# Side-chain swaps in a minibinder against a DUF4411 family protein

Our target was a bacterial DUF4411 family protein.

Target sequence: MRRQVQPLFVLDTNVFIGAHNGYYGPDFCPAFWACILQFFHARRLISIDRVFTEIEKPVDLIQWAQDTPNGFFASSGDQPVVTVYSTIMNWVQNNSQFKPEAKSEFATVADGWLIAYAQAHNAVVVTHELFRPNATNRVLIPNICRQFNVPYLNTFEMLRQLGVRFVLDPTP

Starting binder: EKITYEEMLDFFQKMVAYFMKQHASSGGSSSYFKEFIEKMLSFMEKNKGKDVDFEEFKKAFFKQ

Predicted complex (target, then binder):
């Protein structure tokens, strides 16, 4: 029987912001935030340093991010990651589908580094962005992921694959 | 004066953004962008995460 390799999930910025401000606010779902750290310790999910720098509000989310264990926001500067990032950026530069402003913006955000990290580590990008084959105004994470054969999914699908179940506390 | 590896990565990212904006206006594939990418990768591999003298960094990326 073949042993199945469990995927590593790499979380984009909006996984944290969207969870904090909407889906899994710490005031009513502290379990989500504990779950993230639990699965990091189980080597099932991670994020990167450039995502950490994009978390600029609110203050309690910044504090949560600062308090994560060492290595949760991993370095994106390792040579294999930089090499993949360079390949991605060359491809984006030569792609006439995207407007120059879209290409330049993509070069300023964490997205390209996130995808490069995932490819270098055979990991899955976690994003709520949707694939838009005819996008011109933004270079979207799913568009690059498909070009470079990097799997991607959203937070909810990640939680299902991890087997997570949030339940009410049965007793006080 | 020294430049850290992280400062070099930040410079790399900023120059990629700059060249993407500039080369789109010149129309078509740019060997200048590709040349910059290759030069930066070579420089980073040569220095392998080490802090580098700022004058050496300038020589590498600003033609003499």
């Amino acid at each position: 029987m073949r042993r199945q390799v469990q995927p590593l999930f790499v979380l984009d910025t909006n996984v944290f912001i969207g969870a904090h401000n909407g889906y899994y606010g710490p005031d009513f779902c502290p379990a989500f935030w504990a779950c993230i750290l639990q699965f990091f310790h189980a080597r099932r999910l991670i994020s990167i340093d450039r995502v950490f720098t994009e978390i600029e509000k609110p203050v309690d989310l910044i504090q949560w991010a600062q308090d994560t264990p060492n290595g949760f926001f991993a370095s994106s500067g390792d040579q294999p990651v930089v090499t993949v990032y360079s390949t991605i950026m060359n491809w984006v530069q030569n792609n006439s589908q995207f407007k120059p402003e879209a290409k330049s913006e993509f070069a300023t955000v964490a997205d390209g580094w996130l995808i490069a990290y995932a490819q270098a580590h055979n990991a899955v990008v976690v994003t709520h962005e949707l694939f838009r084959p005819n996008a011109t105004n933004r270079v979207l994470i799913p568009n690059i992921c498909r070009q470079f054969n990097v799997p991607y999914l959203n937070t909810f699908e990640m939680l299902r694959q991890l087997g997570v179940r949030f339940v009410l506390d049965p007793t006080p | 004066e020294k430049i850290t590896y992280e400062e070099m990565l930040d410079f790399f990212q900023k120059m990629v953004a700059y060249f993407m904006k500039q080369h789109a206006s010149s129309g078509g594939s740019s060997s200048y962008f590709k040349e910059f990418i290759e030069k930066m990768l070579s420089f980073m591999e040569k220095n392998k995460g080490k802090d580098v003298d700022f004058e050496e960094f300038k020589k590498a990326f600003f033609k003499q």

Every structure and binding effect here was predicted by computer, not measured.

## p.Met20Phe/p.Ser30Asn

We began with binder Met20, which lay against target Met89, Val92, Gln93 and Lys103, and Ser30, which had no lasting contact. In this variant, predicted recognition roughly equalled that of the starting binder, which remained the working design. Phe20 additionally reached target Ser104 and Ala107, and Asn30 hydrogen-bonded to target Asn94, without evident benefit.

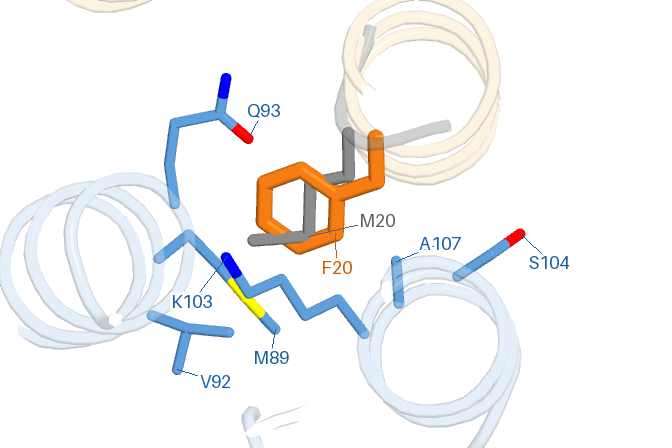
The p.Met20Phe swap (old side chain gray, new orange) among target Met89, Val92, Gln93 and Lys103 (blue). These views use one predicted model apiece and draw its polar contacts as dashes; the text counts only contacts that most of the models share.

## p.Ser25Asn/p.Glu45Ala

Binder Ser25 made no regular contact, and Glu45 grazed target Gln79. According to the model, these swaps left binding essentially unaffected, and we kept neither. Both positions stayed peripheral, which probably explained the tolerance.

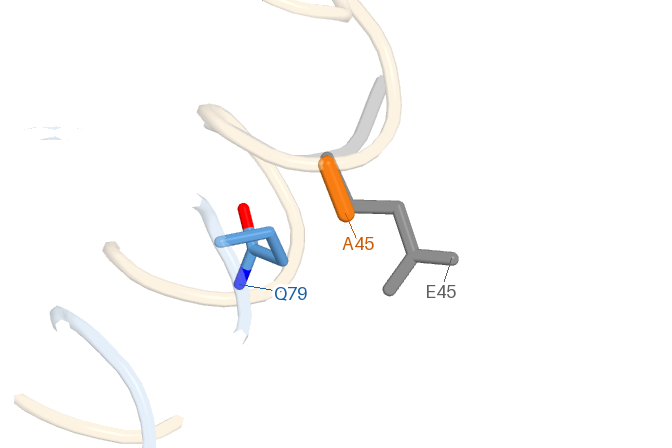
The p.Glu45Ala swap beside target Gln79.

## p.Tyr5Leu/p.Met20Asn

Both swaps fell in the binder's first helix: Tyr5 hydrogen-bonded to the backbone of target Gly77, and Met20 sat by target Met89 and Val92. This design was predicted to grip far worse. No reliable complex emerged. Leucine cannot make tyrosine's hydrogen bond, and asparagine is short and polar for a greasy site, so either could have been responsible.

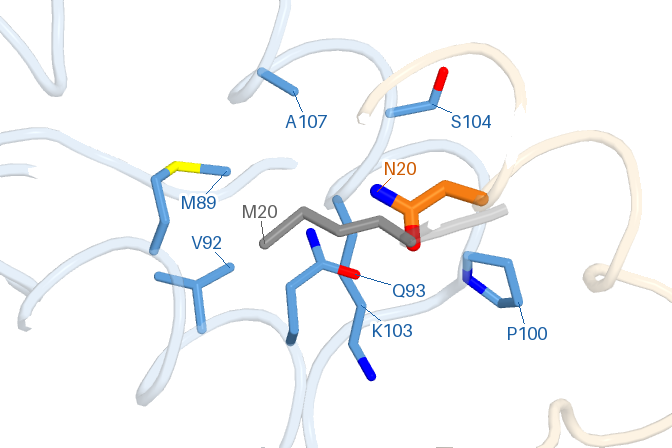
The p.Met20Asn swap near target Met89, Val92 and Gln93.

## p.Tyr5Gln/p.Ala17Met/p.Met20Leu

Alongside binder Tyr5 and Met20, this design changed Ala17, which touched target Ala107 and hydrogen-bonded through its backbone to target Ser104. Predicted recognition was far poorer than in the working design. The model could not place the binder confidently; losing the ring at 5, crowding 17 or branching at 20 might each have contributed.

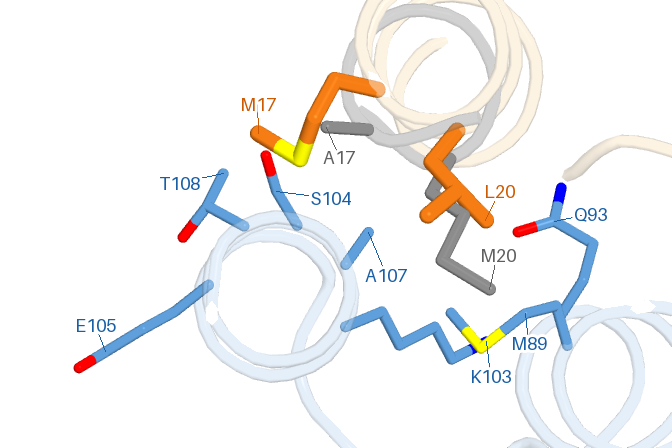
The p.Met20Leu/p.Ala17Met swaps, overlaid on the earlier pose, near target Met89, Ser104 and Ala107.

## p.Ala17Ser/p.Met20Tyr

Here were the same neighbors, binder Ala17 by target Ala107 and Met20 by target Val92. According to the model, the pair greatly decreased binding. The binder's placement became uncertain. Both swaps added hydroxyls, which may have been costly to bury.

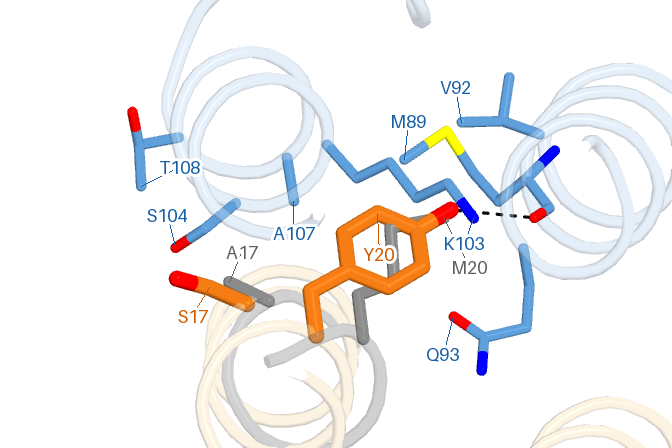
The p.Met20Tyr/p.Ala17Ser swaps near target Met89, Val92 and Ala107.

## p.Phe12His/p.Ile37Leu

Binder Phe12 rested on target Tyr85, while Ile37, in the second helix, brushed target Ser86. With these swaps, the predicted grip was much worse. There was no trustworthy pose to inspect, though histidine's polar ring was plausibly a poor substitute for phenylalanine.

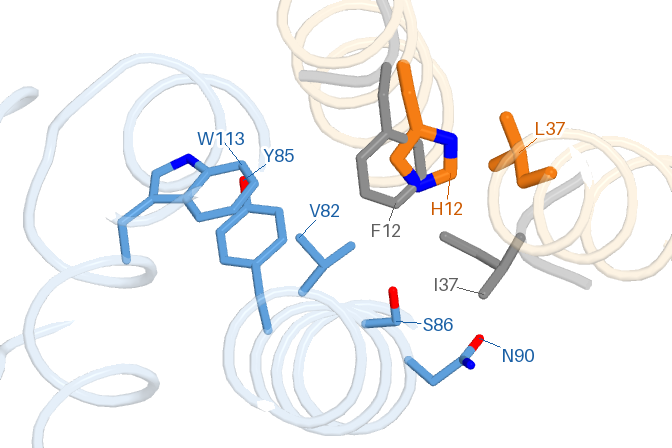
The p.Phe12His/p.Ile37Leu swaps, overlaid on the earlier pose, near target Tyr85 and Ser86.

## p.Ser30Asn/p.Leu41Val

Binder Ser30 had no steady partner, and Leu41 leaned on target Val82 and Ser86. Predicted recognition improved, and this became the working design. Asn30 again bonded to target Asn94, while Val41 only skimmed target Val82, Thr83 and Ser86. Binder Phe12 gained target Trp113, and Glu45 settled against target Gln79. Perhaps the smaller valine let the helices sit closer, but neither swap was tested alone.

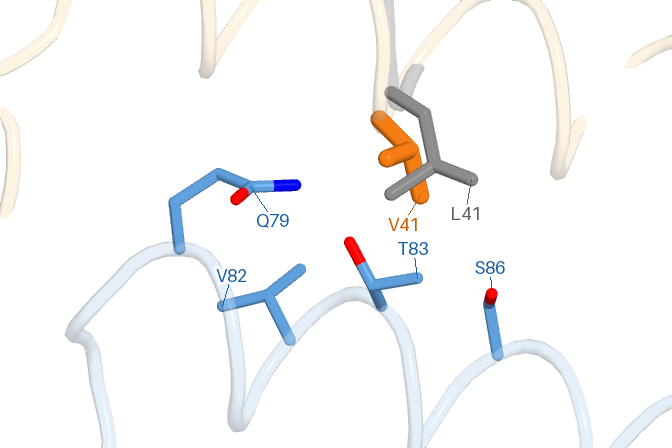
The p.Leu41Val swap facing target Val82, Thr83 and Ser86.

## p.Leu9Met/p.Val16Trp

Binder Leu9 touched target Gly77, and Val16 touched target Met89. According to the model, these swaps sharply decreased binding. No convincing complex formed, possibly because tryptophan was too bulky for valine's space.

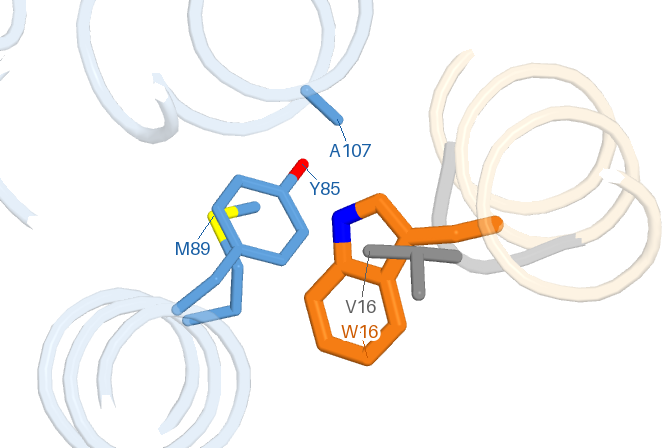
The p.Val16Trp swap near target Tyr85, Met89 and Ala107.

## p.Ala17Arg/p.Ile37His

Binder Ala17 now lay against target Ala107, and Ile37 against target Ser86. This design was predicted to grip worse. Arg17 hydrogen-bonded to the backbone of target Ala107, and His37 to target Ser86, but binder Phe33 lost target Met89. The new bonds may not have repaid the cost of burying polar groups.

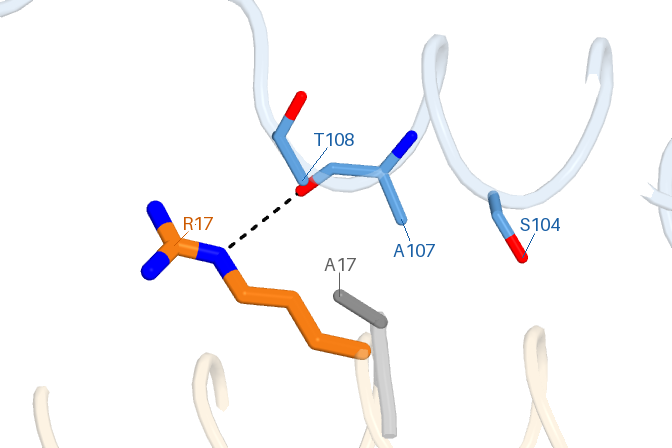
The p.Ala17Arg swap beside target Ala107 and Thr108.

## p.Val16Ile/p.Ser25Asn/p.Glu45Ala

Binder Val16 contacted target Met89, Ser25 had no partner, and Glu45 lay on target Gln79. Predicted recognition was poorer than in the working design. Ile16 met target Tyr85 and Ala107 instead, while binder Phe12 lost target Tyr85 and Trp113. The other two swaps had been neutral earlier, hinting that isoleucine fitted awkwardly in this combination.

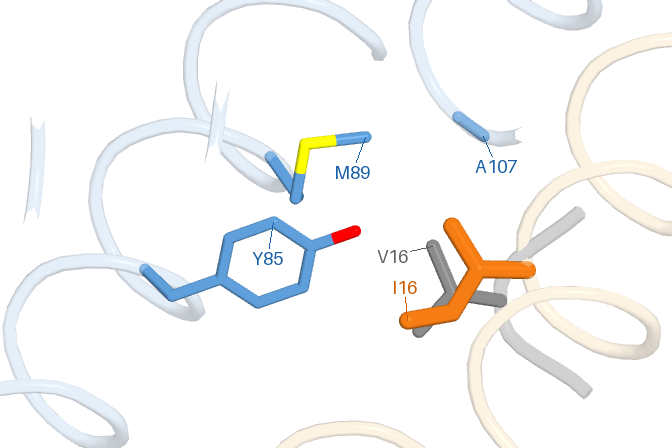
The p.Val16Ile swap among target Tyr85, Met89 and Ala107.

## p.Val16Ile/p.Ile37Leu/p.Glu45Ala

Again we had binder Val16 on target Met89 and Glu45 on target Gln79, this time with Ile37 on target Ser86. According to the model, the trio increased binding, making it the working design. Ile16 and Phe12 shifted contacts as before, but Leu37 also reached target Asn90, and binder Tyr5 gained hydrogen bonds to target Asp49, Ser75 and the Ser76 backbone.

Compare the previous design: this one added Leu37 and omitted the seemingly harmless Asn25. Leucine therefore probably made the difference here, perhaps by reseating the binder.

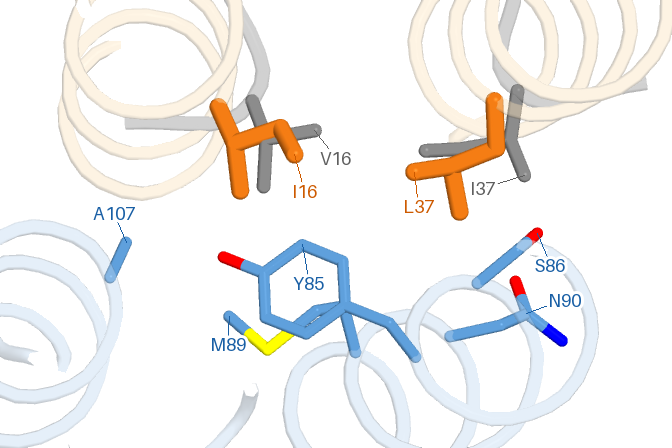
The p.Val16Ile/p.Ile37Leu swaps near target Tyr85, Ser86 and Asn90.

## p.Leu9Trp/p.Met20Leu/p.Ala45Thr

Binder Leu9 now lay on target Arg50 and Trp113, Met20 reached from target Met89 to Ser104, and Ala45 touched target Gln79. With these swaps, the predicted grip was worse. Trp9 and Thr45 kept those partners, but Leu20 lost target Met89 and Ser104, and binder Tyr5 lost its newly gained bonds. Leucine probably filled its site less well, and tryptophan may have disturbed nearby Tyr5.

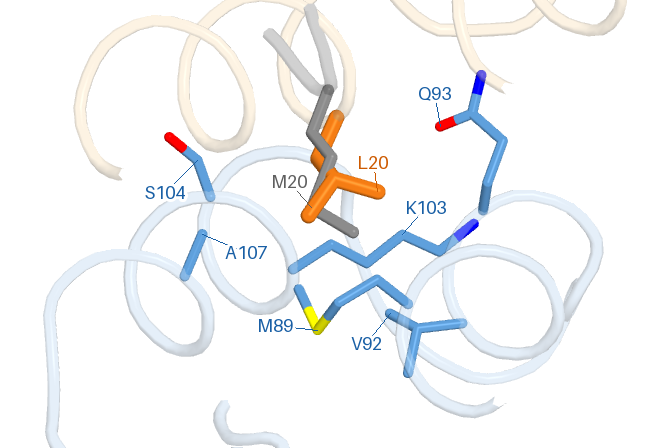
The p.Met20Leu swap among target Met89, Val92, Gln93 and Lys103.

## p.Gln13Asp/p.Met20Tyr/p.His23Thr

Binder Gln13 hydrogen-bonded to target Arg50, Trp113 and the Thr108 backbone. Met20 occupied its usual site, and His23 bonded to target Gln93. Predicted recognition was poorer in this variant. Asp13 formed a salt bridge with target Arg50, displacing or replacing one from binder Glu6, but lost target Thr108. Tyr20 bonded to the target's Met89 backbone, and Thr23 retained target Gln93. Aspartate, shorter and lacking glutamine's donor group, may have been the weak point.

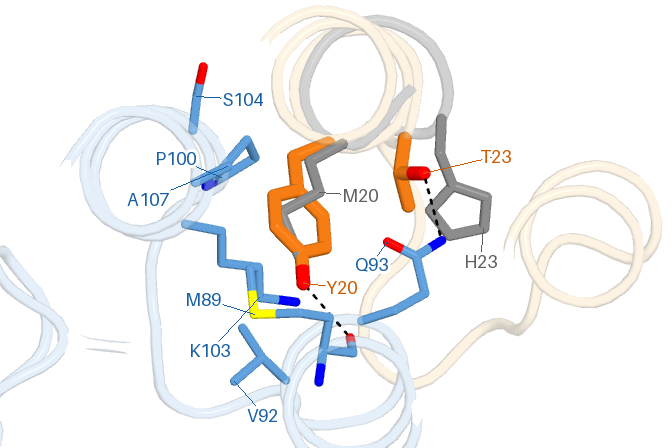
The p.Met20Tyr/p.His23Thr swaps near target Met89 and Gln93.

## p.Gln13Leu/p.Ala24Leu

Binder Gln13 held that same hydrogen-bond network, and Ala24 touched target Pro100. According to the model, these swaps greatly decreased binding. Leu13 merely rested on target Trp113, Leu24 found no stable partner, and binder Tyr5 again lost its added bonds. Stripping the polar group from position 13 was the likeliest cause.

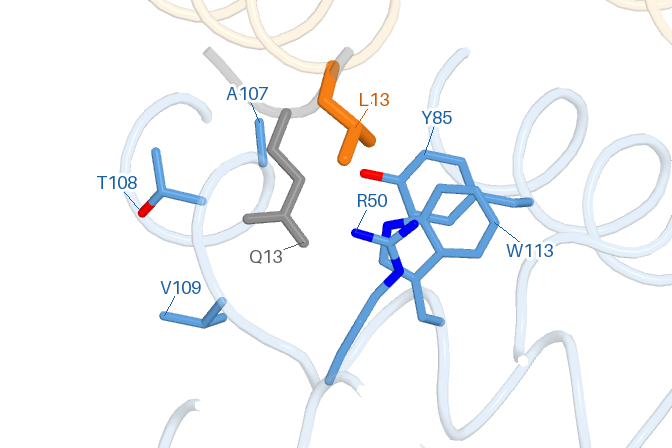
The p.Gln13Leu swap near target Arg50, Thr108 and Trp113.

## p.Asn30Ser/p.Lys34Tyr

Binder Asn30 bonded to target Asn94, and Lys34 grazed target Asn90. This design was predicted to grip worse. Ser30 lost the bond, and Tyr34 remained marginal. That suggested asparagine's longer reach was useful here, although tyrosine could have shared the blame.

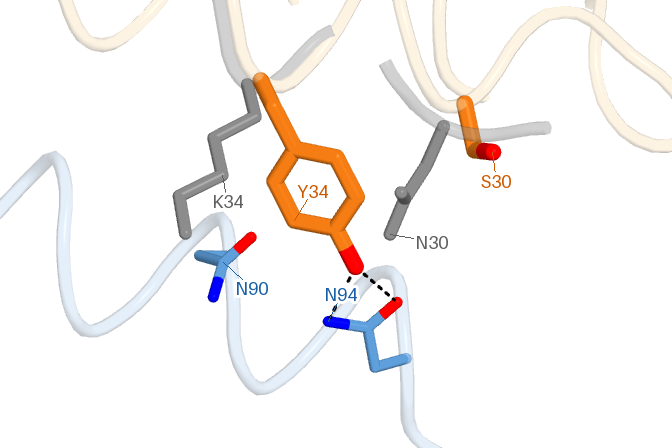
The p.Asn30Ser/p.Lys34Tyr swaps near target Asn90 and Asn94.

## p.Met20Phe/p.Tyr32Lys

Binder Met20 still spanned target Met89, Val92, Gln93, Lys103 and Ser104, while Tyr32 had no consistent contact. Predicted recognition improved, and this became the working design. Phe20 added target Ala107, binder Ile16 picked up target Met89, and Lys32 stayed off the interface. The ring probably filled the site more fully. Yet it had brought no gain with Asn30 in the starting binder, so the intervening swaps or Lys32 may have mattered.

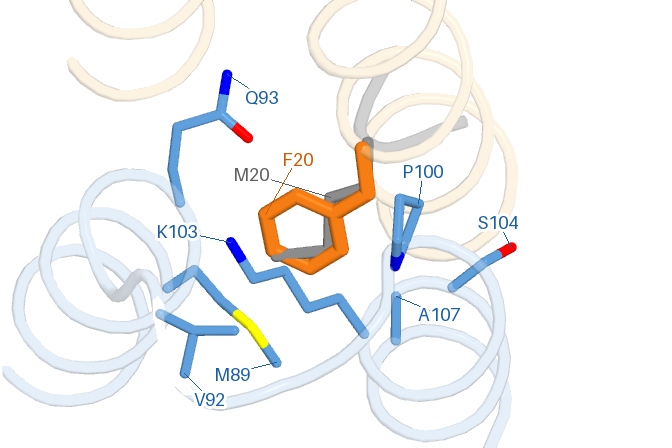
The p.Met20Phe swap among target Met89, Val92, Lys103 and Ala107.

## What this target wanted

The best design carried p.Val16Ile/p.Met20Phe/p.Ser30Asn/p.Tyr32Lys/p.Ile37Leu/p.Leu41Val/p.Glu45Ala. It was predicted to bind far better than the starting binder, with a confidently modelled interface.

Final binder: EKITYEEMLDFFQKMIAYFFKQHASSGGSNSKFKEFLEKMVSFMAKNKGKDVDFEEFKKAFFKQ

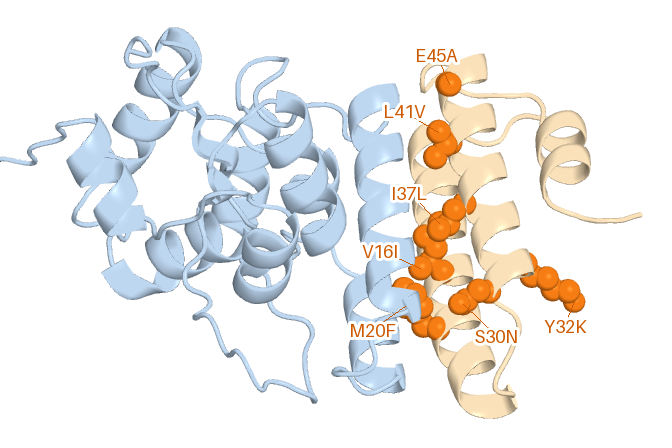
The final complex, with the target pale blue, the binder pale orange and side chains differing from the start as orange spheres.

The predictions favored a hydrophobic center: binder Ile16, Phe20, Phe33 and Leu37 around target Met89, with Met40, Val41 and Met44 covering target Val82. Around it they favored well-placed hydrogen bonds: binder Tyr5 to target Asp49 and the Ser75 to Gly77 loop, Gln13 to target Arg50, Thr108 and Trp113, and Asn30 to target Asn94. Binder Asp10 also paired with target Arg50, and His23 with target Gln93.

Most swaps came in groups, so the warnings were tentative. The predictions argued for keeping binder Tyr5, Phe12, Gln13 and the small Ala17, and against tryptophan at 9 or 16, histidine at 37, and leucine or polar side chains at 20.